The target was an ArsR family transcriptional regulator from Paenibacillaceae.

Target sequence: MQEIHEMAEQFKLLGDKTRLTMLALLKERALCVYEIVELLDTSQPNASQHLRKLKDAGLVIETRKGQWIYYSLNVENKPYIHAVLSHIPSLKEKTDQMNNNCCE

Starting nanobody, numbered sequentially along the chain: QVQLVESGGGLVQPGGSLRLSCAASGFTFSDYMMTWVRQAPGKGPEWIAVILNNGLSKRTDSTKGRFTISRDNAKNTLYLQMTSLKPEDTALYYCAKGGIGLRPLDPKYRGPGTQVTVSS

Predicted starting complex, target first:
Amino acid sequence: MQEIHEMAEQFKLLGDKTRLTMLALLKERALCVYEIVELLDTSQPNASQHLRKLKDAGLVIETRKGQWIYYSLNVENKPYIHAVLSHIPSLKEKTDQMNNNCCE
Amino acid sequence: QVQLVESGGGLVQPGGSLRLSCAASGFTFSDYMMTWVRQAPGKGPEWIAVILNNGLSKRTDSTKGRFTISRDNAKNTLYLQMTSLKPEDTALYYCAKGGIGLRPLDPKYRGPGTQVTVSS
């Protein structure tokens, strides 16, 4: 019962197009907030709000590098989340367009 | 509807300075990153600089630190301070809503531009 409840709460997080897209982008590589906002074409407060929800749920890790904050996927210990993301077609072409835009 | 109006361009001698302004309306300016892009005659668009809503910015290496992007969220205005201008900086300069990679010249998200001409 506890495992079903935890899974259901995490799937509610995945059921948002913005958050699912963020995870799919982060499957390709770590991204800074600048790159995520650009790739999603959304407002910065909206992106930050969704990233906070993913961070609070343990699905992403936030790391500071200089003045920039970047995010990385944190689903290695969550095989059902990892499995869901494996069914999403690669977004590598999109993330490659952003190469090296984050600053140290 | 997004409206951006650039100003401050003109004719300037090499080595001179200009300050471009971009007045924004029709969206919550303080929620979006903003970009300057330029297009020289016969060339494709070139990204110049981007600034986040909190003032953190990044600029292209090709201008070698001569251009500084800034914003005043209270006045809904974006700026580009240009110094040590060179003839190769001659271009139409656009202000754009959003980032650098996806939408620099979509008319829905940019202004008509302001001409900068650097000539003796």

All structures and binding changes described here were predicted by a model, and none was measured.

The first mutant, Tyr32Thr in the nanobody's CDR1, was predicted to be damaging. In the starting design the tyrosine lay against target Ser43, whereas with threonine the model could not place the binder reliably. The short, branched side chain probably could not cover the surface that the ring had reached. The starting design remained the current lead.

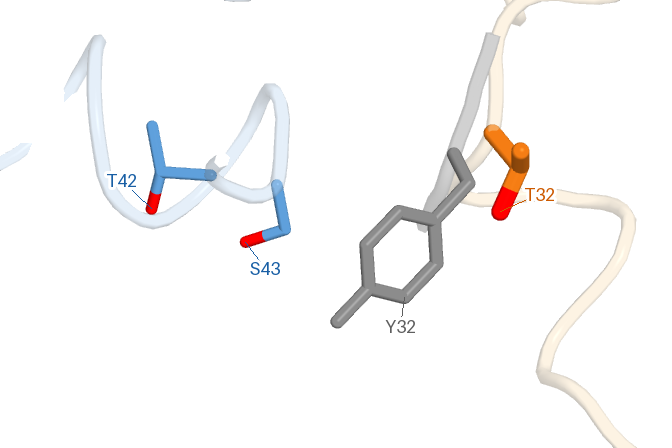
Tyr32Thr, with the old side chain in gray, the new one in orange, and target Thr42 and Ser43 in blue. In every panel, a dashed line is a polar contact in that particular model; the discussion ignores those that don't recur across predictions.

Gly101Phe, in CDR3, brought a large predicted gain. Glycine had offered only a backbone hydrogen bond to target Glu38. Phenylalanine kept that bond and added contacts with Glu38 and Met98 of the target. An aromatic ring suits both a methionine and the nonpolar stem of a glutamate, so the gain plausibly came from covering surface that glycine had left open. This mutant became the current lead.

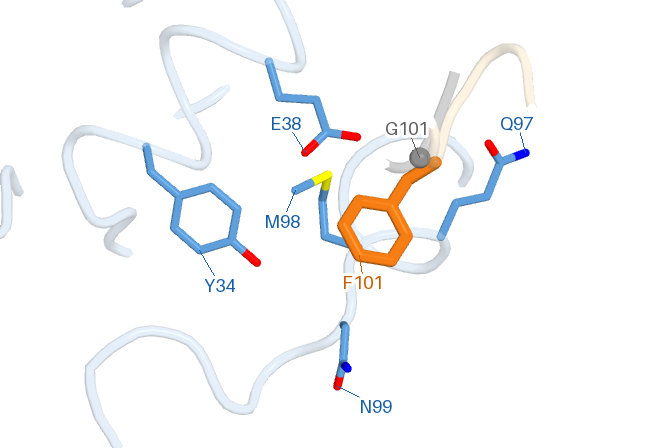
Gly101Phe with target Tyr34, Glu38, Gln97, Met98 and Asn99.

A large predicted loss followed from Met33His in CDR1. The methionine had rested against target Val37 and Glu38 while its backbone hydrogen-bonded to target Gln44. The mutant gave no dependable binding geometry, which suggested that a rigid, polar ring was a poor substitute for a flexible hydrophobic chain against this helix. Methionine was retained.

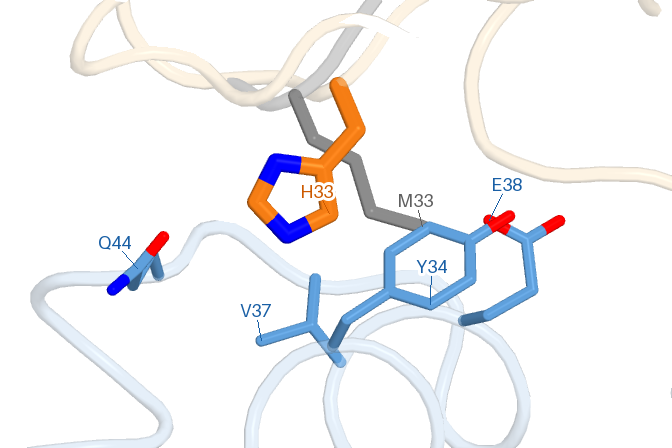
Met33His with target Tyr34, Val37, Glu38 and Gln44.

Ser57Ala, in CDR2, was predicted to be tolerated, with essentially no change from the current lead. Serine only grazed target Trp68, and alanine did the same. The hydroxyl therefore seemed to contribute little to the interface, and the mutation was not carried forward.

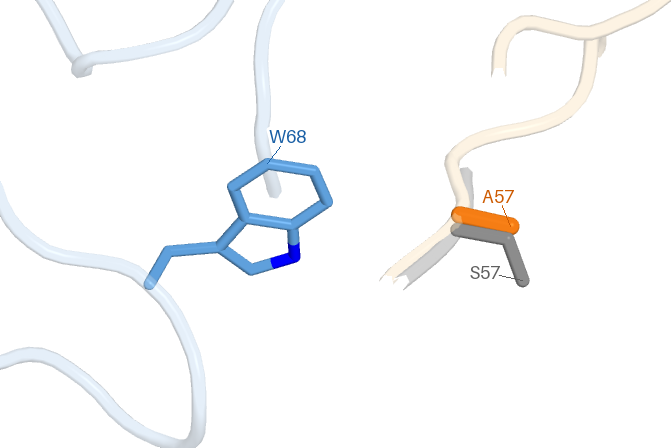
Ser57Ala beside target Trp68.

At the neighbouring CDR2 position, Lys58Arg also left predicted binding about where it was. Both side chains lay against target Trp68 and Cys102. Each is long and positively charged, and the broader head of arginine found no additional partner, which may explain why they behaved alike. The current lead kept its lysine.

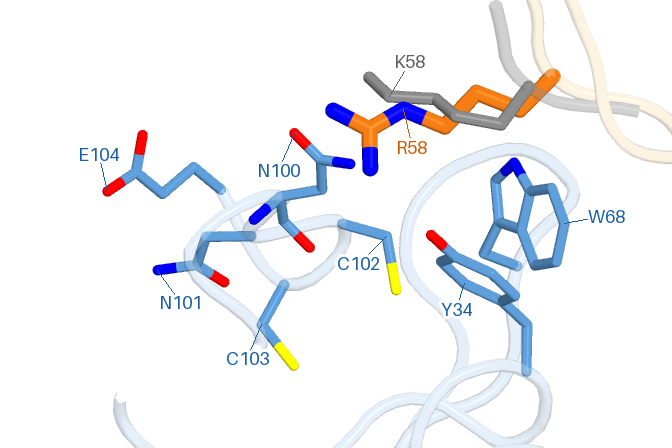
Lys58Arg with target Tyr34, Trp68 and the stretch from Asn100 to Glu104.

Asn53Thr, in CDR2, produced a predicted loss and was set aside. Like asparagine, threonine touched target Gln44 and hydrogen-bonded to it through both backbone and side chain, so the local contacts did not explain the result. Elsewhere, binder Tyr32 lost a contact that it made with target Thr42 in the current lead. The branched residue may have slightly altered how the adjacent CDR1 sat on the target.

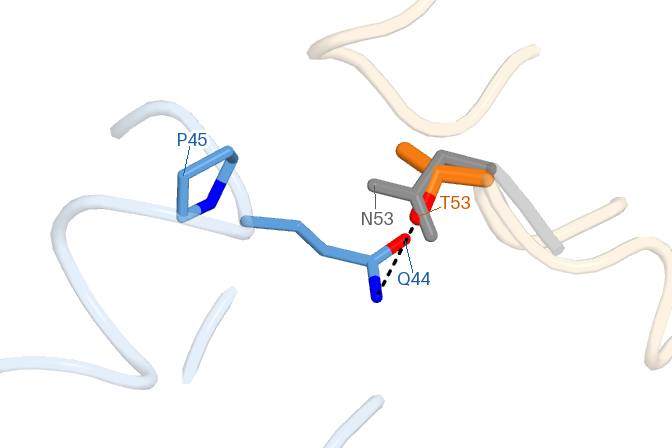
Asn53Thr with target Gln44 and Pro45.

The CDR3 mutation Gly99Leu was predicted to be severely damaging. Glycine had made only marginal contact with target Glu38, yet leucine left the model without a reliable arrangement of the complex. There may have been no room for a side chain, or the loop may have needed a backbone shape that glycine adopts more easily. Glycine stayed, and its light contact had proved a poor guide to how freely it could be replaced.

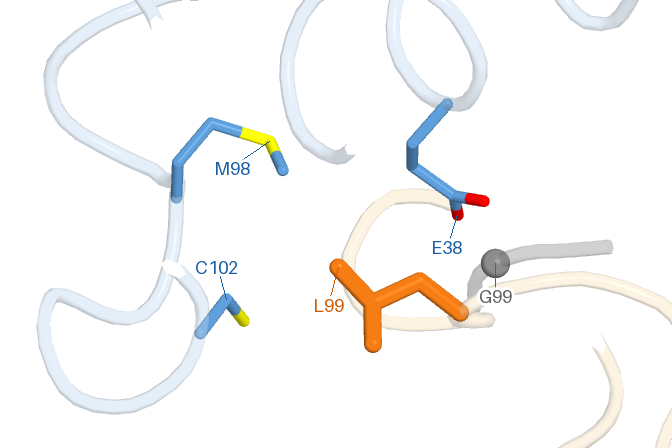
Gly99Leu with target Glu38, Met98 and Cys102.

Val50Tyr, in CDR2, gave a large predicted loss. Valine had sat against target Tyr34. The tyrosine instead reached target Trp68 and Cys102, hydrogen-bonding to the backbone of the latter, and the binder shifted. Binder Lys58 gained a hydrogen bond to the backbone of target Glu104, and binder Phe101 met target Tyr34 and Glu35. However, binder Met33 came away from target Val37 and Glu38, and binder Leu52 from target Gln44. The new contacts apparently did not make up for those they displaced, and the current lead stood.

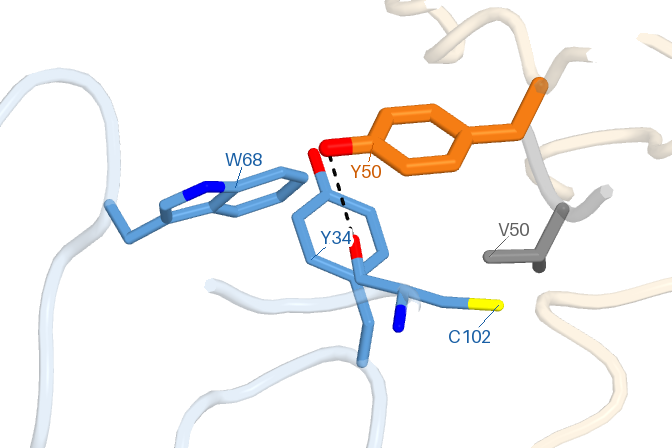
Val50Tyr with target Tyr34, Trp68 and Cys102.

Val50Trp was likewise predicted to be strongly damaging. Tryptophan also exchanged target Tyr34 for Trp68 and Cys102, while binder Phe101 picked up target Tyr34, Glu35 and Cys102. The same contacts of binder Met33 and Leu52 disappeared as with tyrosine. Together, the two aromatic mutants suggested that bulk at this position kept neighbouring residues from seating on the target, so the compact valine was kept.

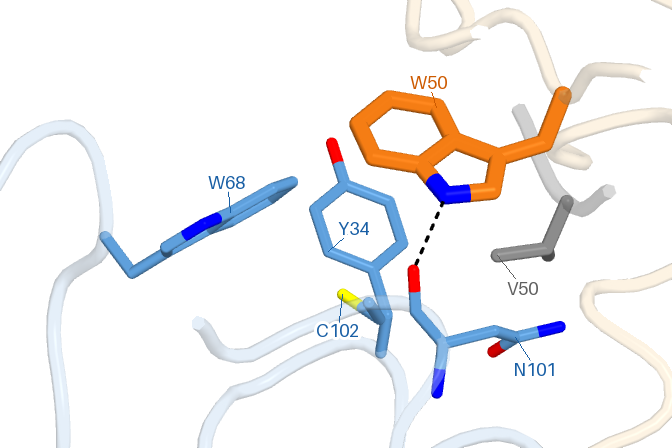
Val50Trp with target Tyr34, Trp68, Asn101 and Cys102.

Back in CDR3, Phe101Met was predicted to be tolerated, coming out about level with the current lead. Methionine preserved the backbone hydrogen bond to target Glu38 and the contacts with target Glu38 and Met98. This implied that the position called for a sizeable hydrophobic side chain, which did not have to be aromatic. Phenylalanine remained in place.

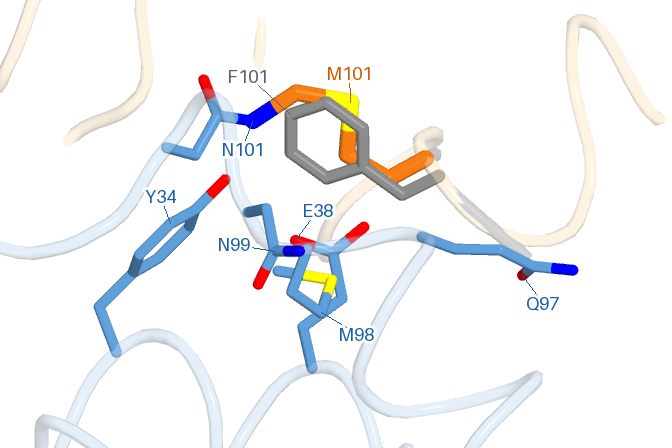
Phe101Met with target Tyr34, Glu38, Gln97, Met98, Asn99 and Asn101.

For Asp31Met, in CDR1, the prediction was a loss. Methionine retained the aspartate's backbone-to-backbone hydrogen bond with target Gln44 and its contact with target Pro45, and it also reached target Ser43. Meanwhile, binder Leu52 lost touch with target Tyr34. That change, or the removal of a negative charge, may have outweighed the added contact. The mutation was dropped.

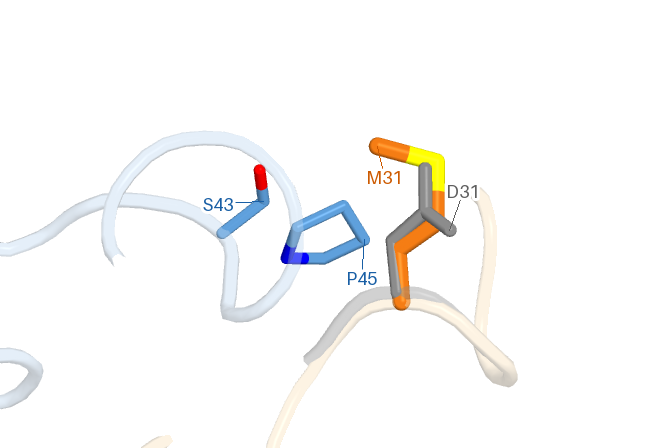
Asp31Met with target Ser43 and Pro45.

Leu52Gln, in CDR2, was predicted to be highly damaging. Leucine had fitted among target Tyr34, Gln44 and Trp68. Glutamine still touched both aromatic residues and hydrogen-bonded to Tyr34, but no longer met Gln44. Binder Met33 also lost its contact with target Glu38, binder Phe101 its backbone bond to the same residue, and binder Leu56 its contact with target Trp68. New interactions, from binder Leu102 to target Met98 and from binder Tyr109 to target Asp41, did not compensate. A polar amide seemed to suit this largely aromatic patch poorly, and leucine was retained.

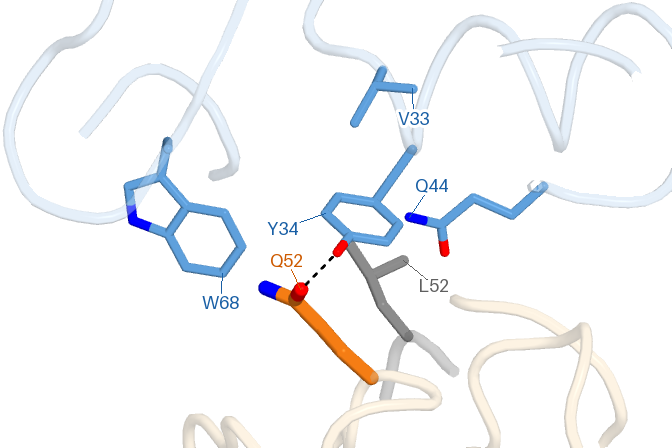
Leu52Gln with target Val33, Tyr34, Gln44 and Trp68.

Tyr32Asn, in CDR1, resulted in a large predicted loss. In the current lead the tyrosine covered target Thr42 and Ser43, and with asparagine the binder's placement became uncertain, as it had with threonine. Neither small polar residue could stand in for tyrosine, which pointed to the broad ring as the useful feature against this target loop. The current lead was unchanged.

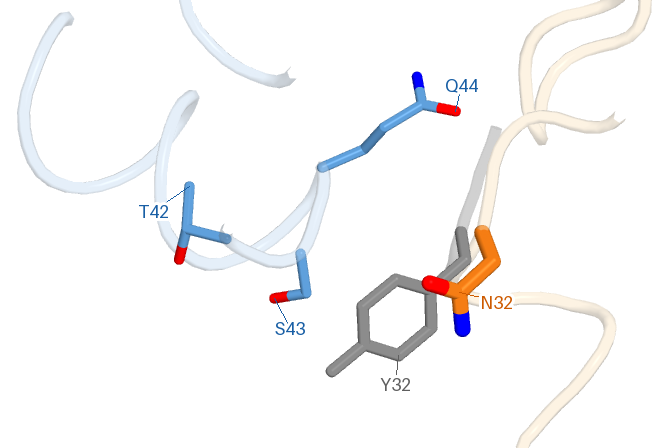
Tyr32Asn with target Thr42, Ser43 and Gln44.

Asn54Asp, in CDR2, was predicted to be advantageous. Neither residue made a consistent contact with the target, so the contacts offered no explanation. The mutation added a negative charge with almost no change in shape, and an effect on loop conformation or longer-range electrostatics was possible but unproven. It joined Gly101Phe in the current lead.

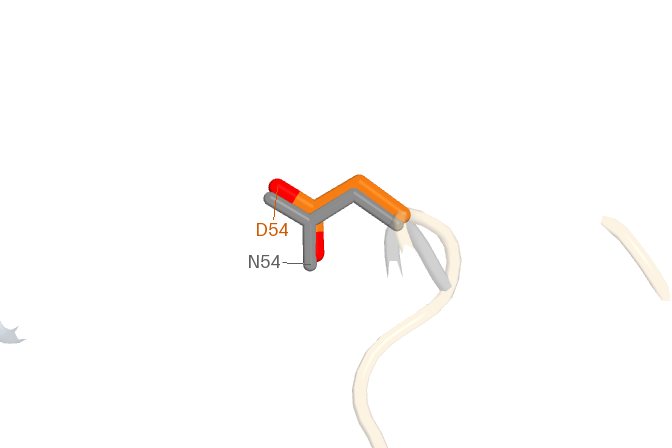
Asn54Asp, with no target residue close enough to be drawn.

Ser57Ala was tried again on this new background and was once more predicted to be neutral. As before, either side chain only brushed target Trp68, which reinforced the view that this CDR2 position lay at the margin of the interface. Serine was left as it was.

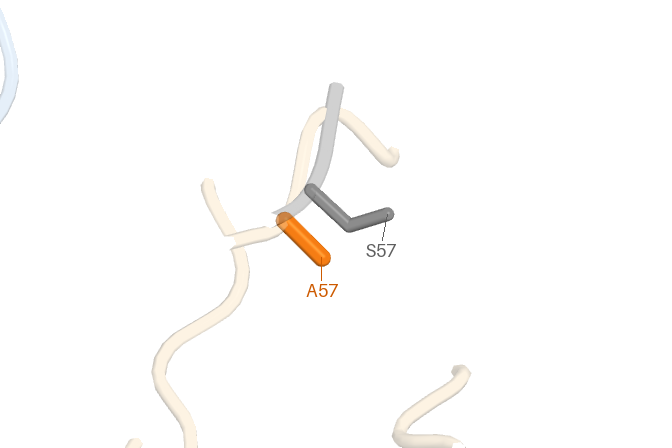
Ser57Ala, with no target residue near enough to be shown.

Leu52Gly led to a predicted loss and was not adopted. Removing this CDR2 side chain gave up its contacts with target Gln44 and Trp68, and binder Trp47 and Phe101 both parted from target Asn101. In exchange, the backbones of binder Gly52 and Leu56 hydrogen-bonded to target Tyr34, that of binder Gly99 bonded to target Glu38, and binder Met33 settled against target Gln44. As with glutamine at this position, new hydrogen bonds appeared unable to replace the nonpolar fit of leucine.

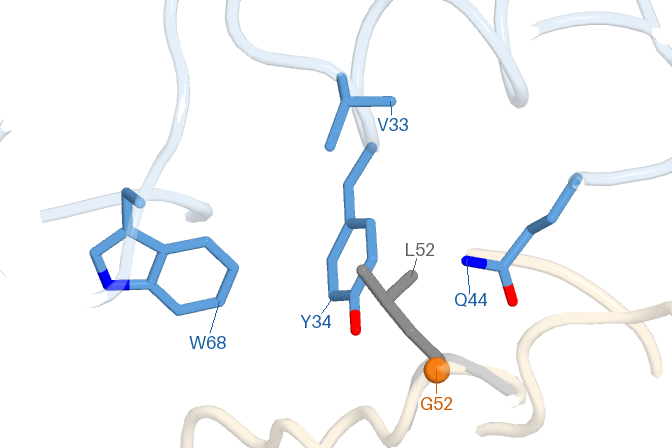
Leu52Gly with target Val33, Tyr34, Gln44 and Trp68.

In CDR1, Asp31Thr was predicted to be very damaging. Threonine kept both the backbone hydrogen bond with target Gln44 and the contact with target Pro45. The only contact lost was between binder Phe101 and target Asn101, which hardly accounted for so large an effect. Since methionine and threonine had both preserved the local contacts and still fared worse, the aspartate's charge may have mattered, although no salt bridge was seen. Aspartate was kept.

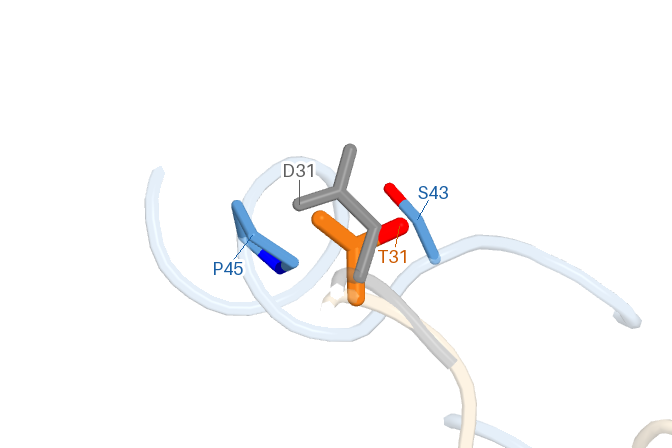
Asp31Thr with target Ser43 and Pro45.

Ile100Gly, in CDR3, yielded a predicted gain. Isoleucine had engaged the target only through a backbone hydrogen bond to Glu38. Glycine scarcely touched that residue, but the adjacent binder Gly99 now supplied a backbone bond to it. Binder Phe101 traded its packing against target Glu38 for contact with target Asn100, and binder Met33 lay against target Gln44 instead of hydrogen-bonding to it. Shedding a branched side chain that had no target partner may have let the loop settle more comfortably. This mutant became the current lead.

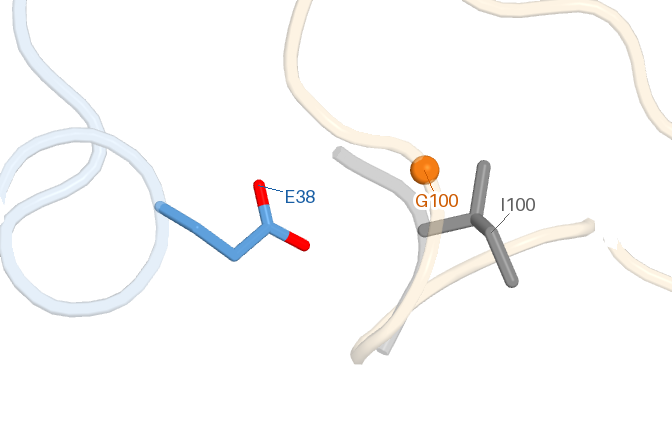
Ile100Gly beside target Glu38.

The best design overall was Asn54Asp+Ile100Gly+Gly101Phe. It showed a large predicted gain over the starting nanobody, and its interface was modelled with confidence.

Final sequence: QVQLVESGGGLVQPGGSLRLSCAASGFTFSDYMMTWVRQAPGKGPEWIAVILNDGLSKRTDSTKGRFTISRDNAKNTLYLQMTSLKPEDTALYYCAKGGGFLRPLDPKYRGPGTQVTVSS

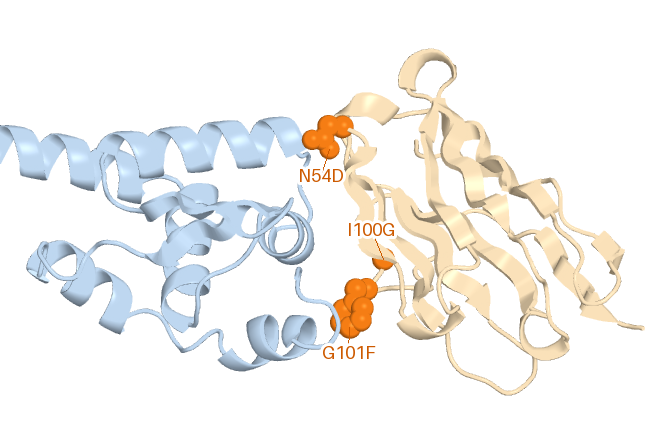
The whole final complex, with the target in pale blue, the binder in pale orange, and the side chains that differ from the start as orange spheres.

Taken together, the predictions favored a binder that combined hydrogen bonds to target Glu38 and Gln44, mostly from its own backbone, with hydrophobic cover of target Tyr34, Val37, Trp68 and Met98. In CDR1 they favored aspartate at position 31, the tyrosine ring at 32 against target Thr42 and Ser43, and a flexible methionine at 33 against the helix bearing target Val37. In CDR2 they favored a compact valine at 50, leucine at 52 and asparagine at 53, with aspartate at 54 helping for reasons that remained unclear. Position 57 accepted serine or alanine, and position 58 lysine or arginine.

In CDR3 the preferred pattern was glycine at 99 and 100, followed by a large hydrophobic residue at 101, where phenylalanine and methionine had performed alike. Several binder residues contributed to the final interface but were never varied: Leu102 contacted target Glu38, Leu39, Gln97 and Met98, Arg103 formed a salt bridge with target Asp41, Leu56 lay against target Gln67 and Trp68, and framework Trp47 touched target Asn101. The predictions argued against aromatic bulk at binder position 50, leucine at 99, small polar residues at 32, histidine at 33, and giving up Asp31, Leu52 or Asn53. Extra contacts brought no predicted benefit when they came at the expense of those made by binder Met33 and Leu52.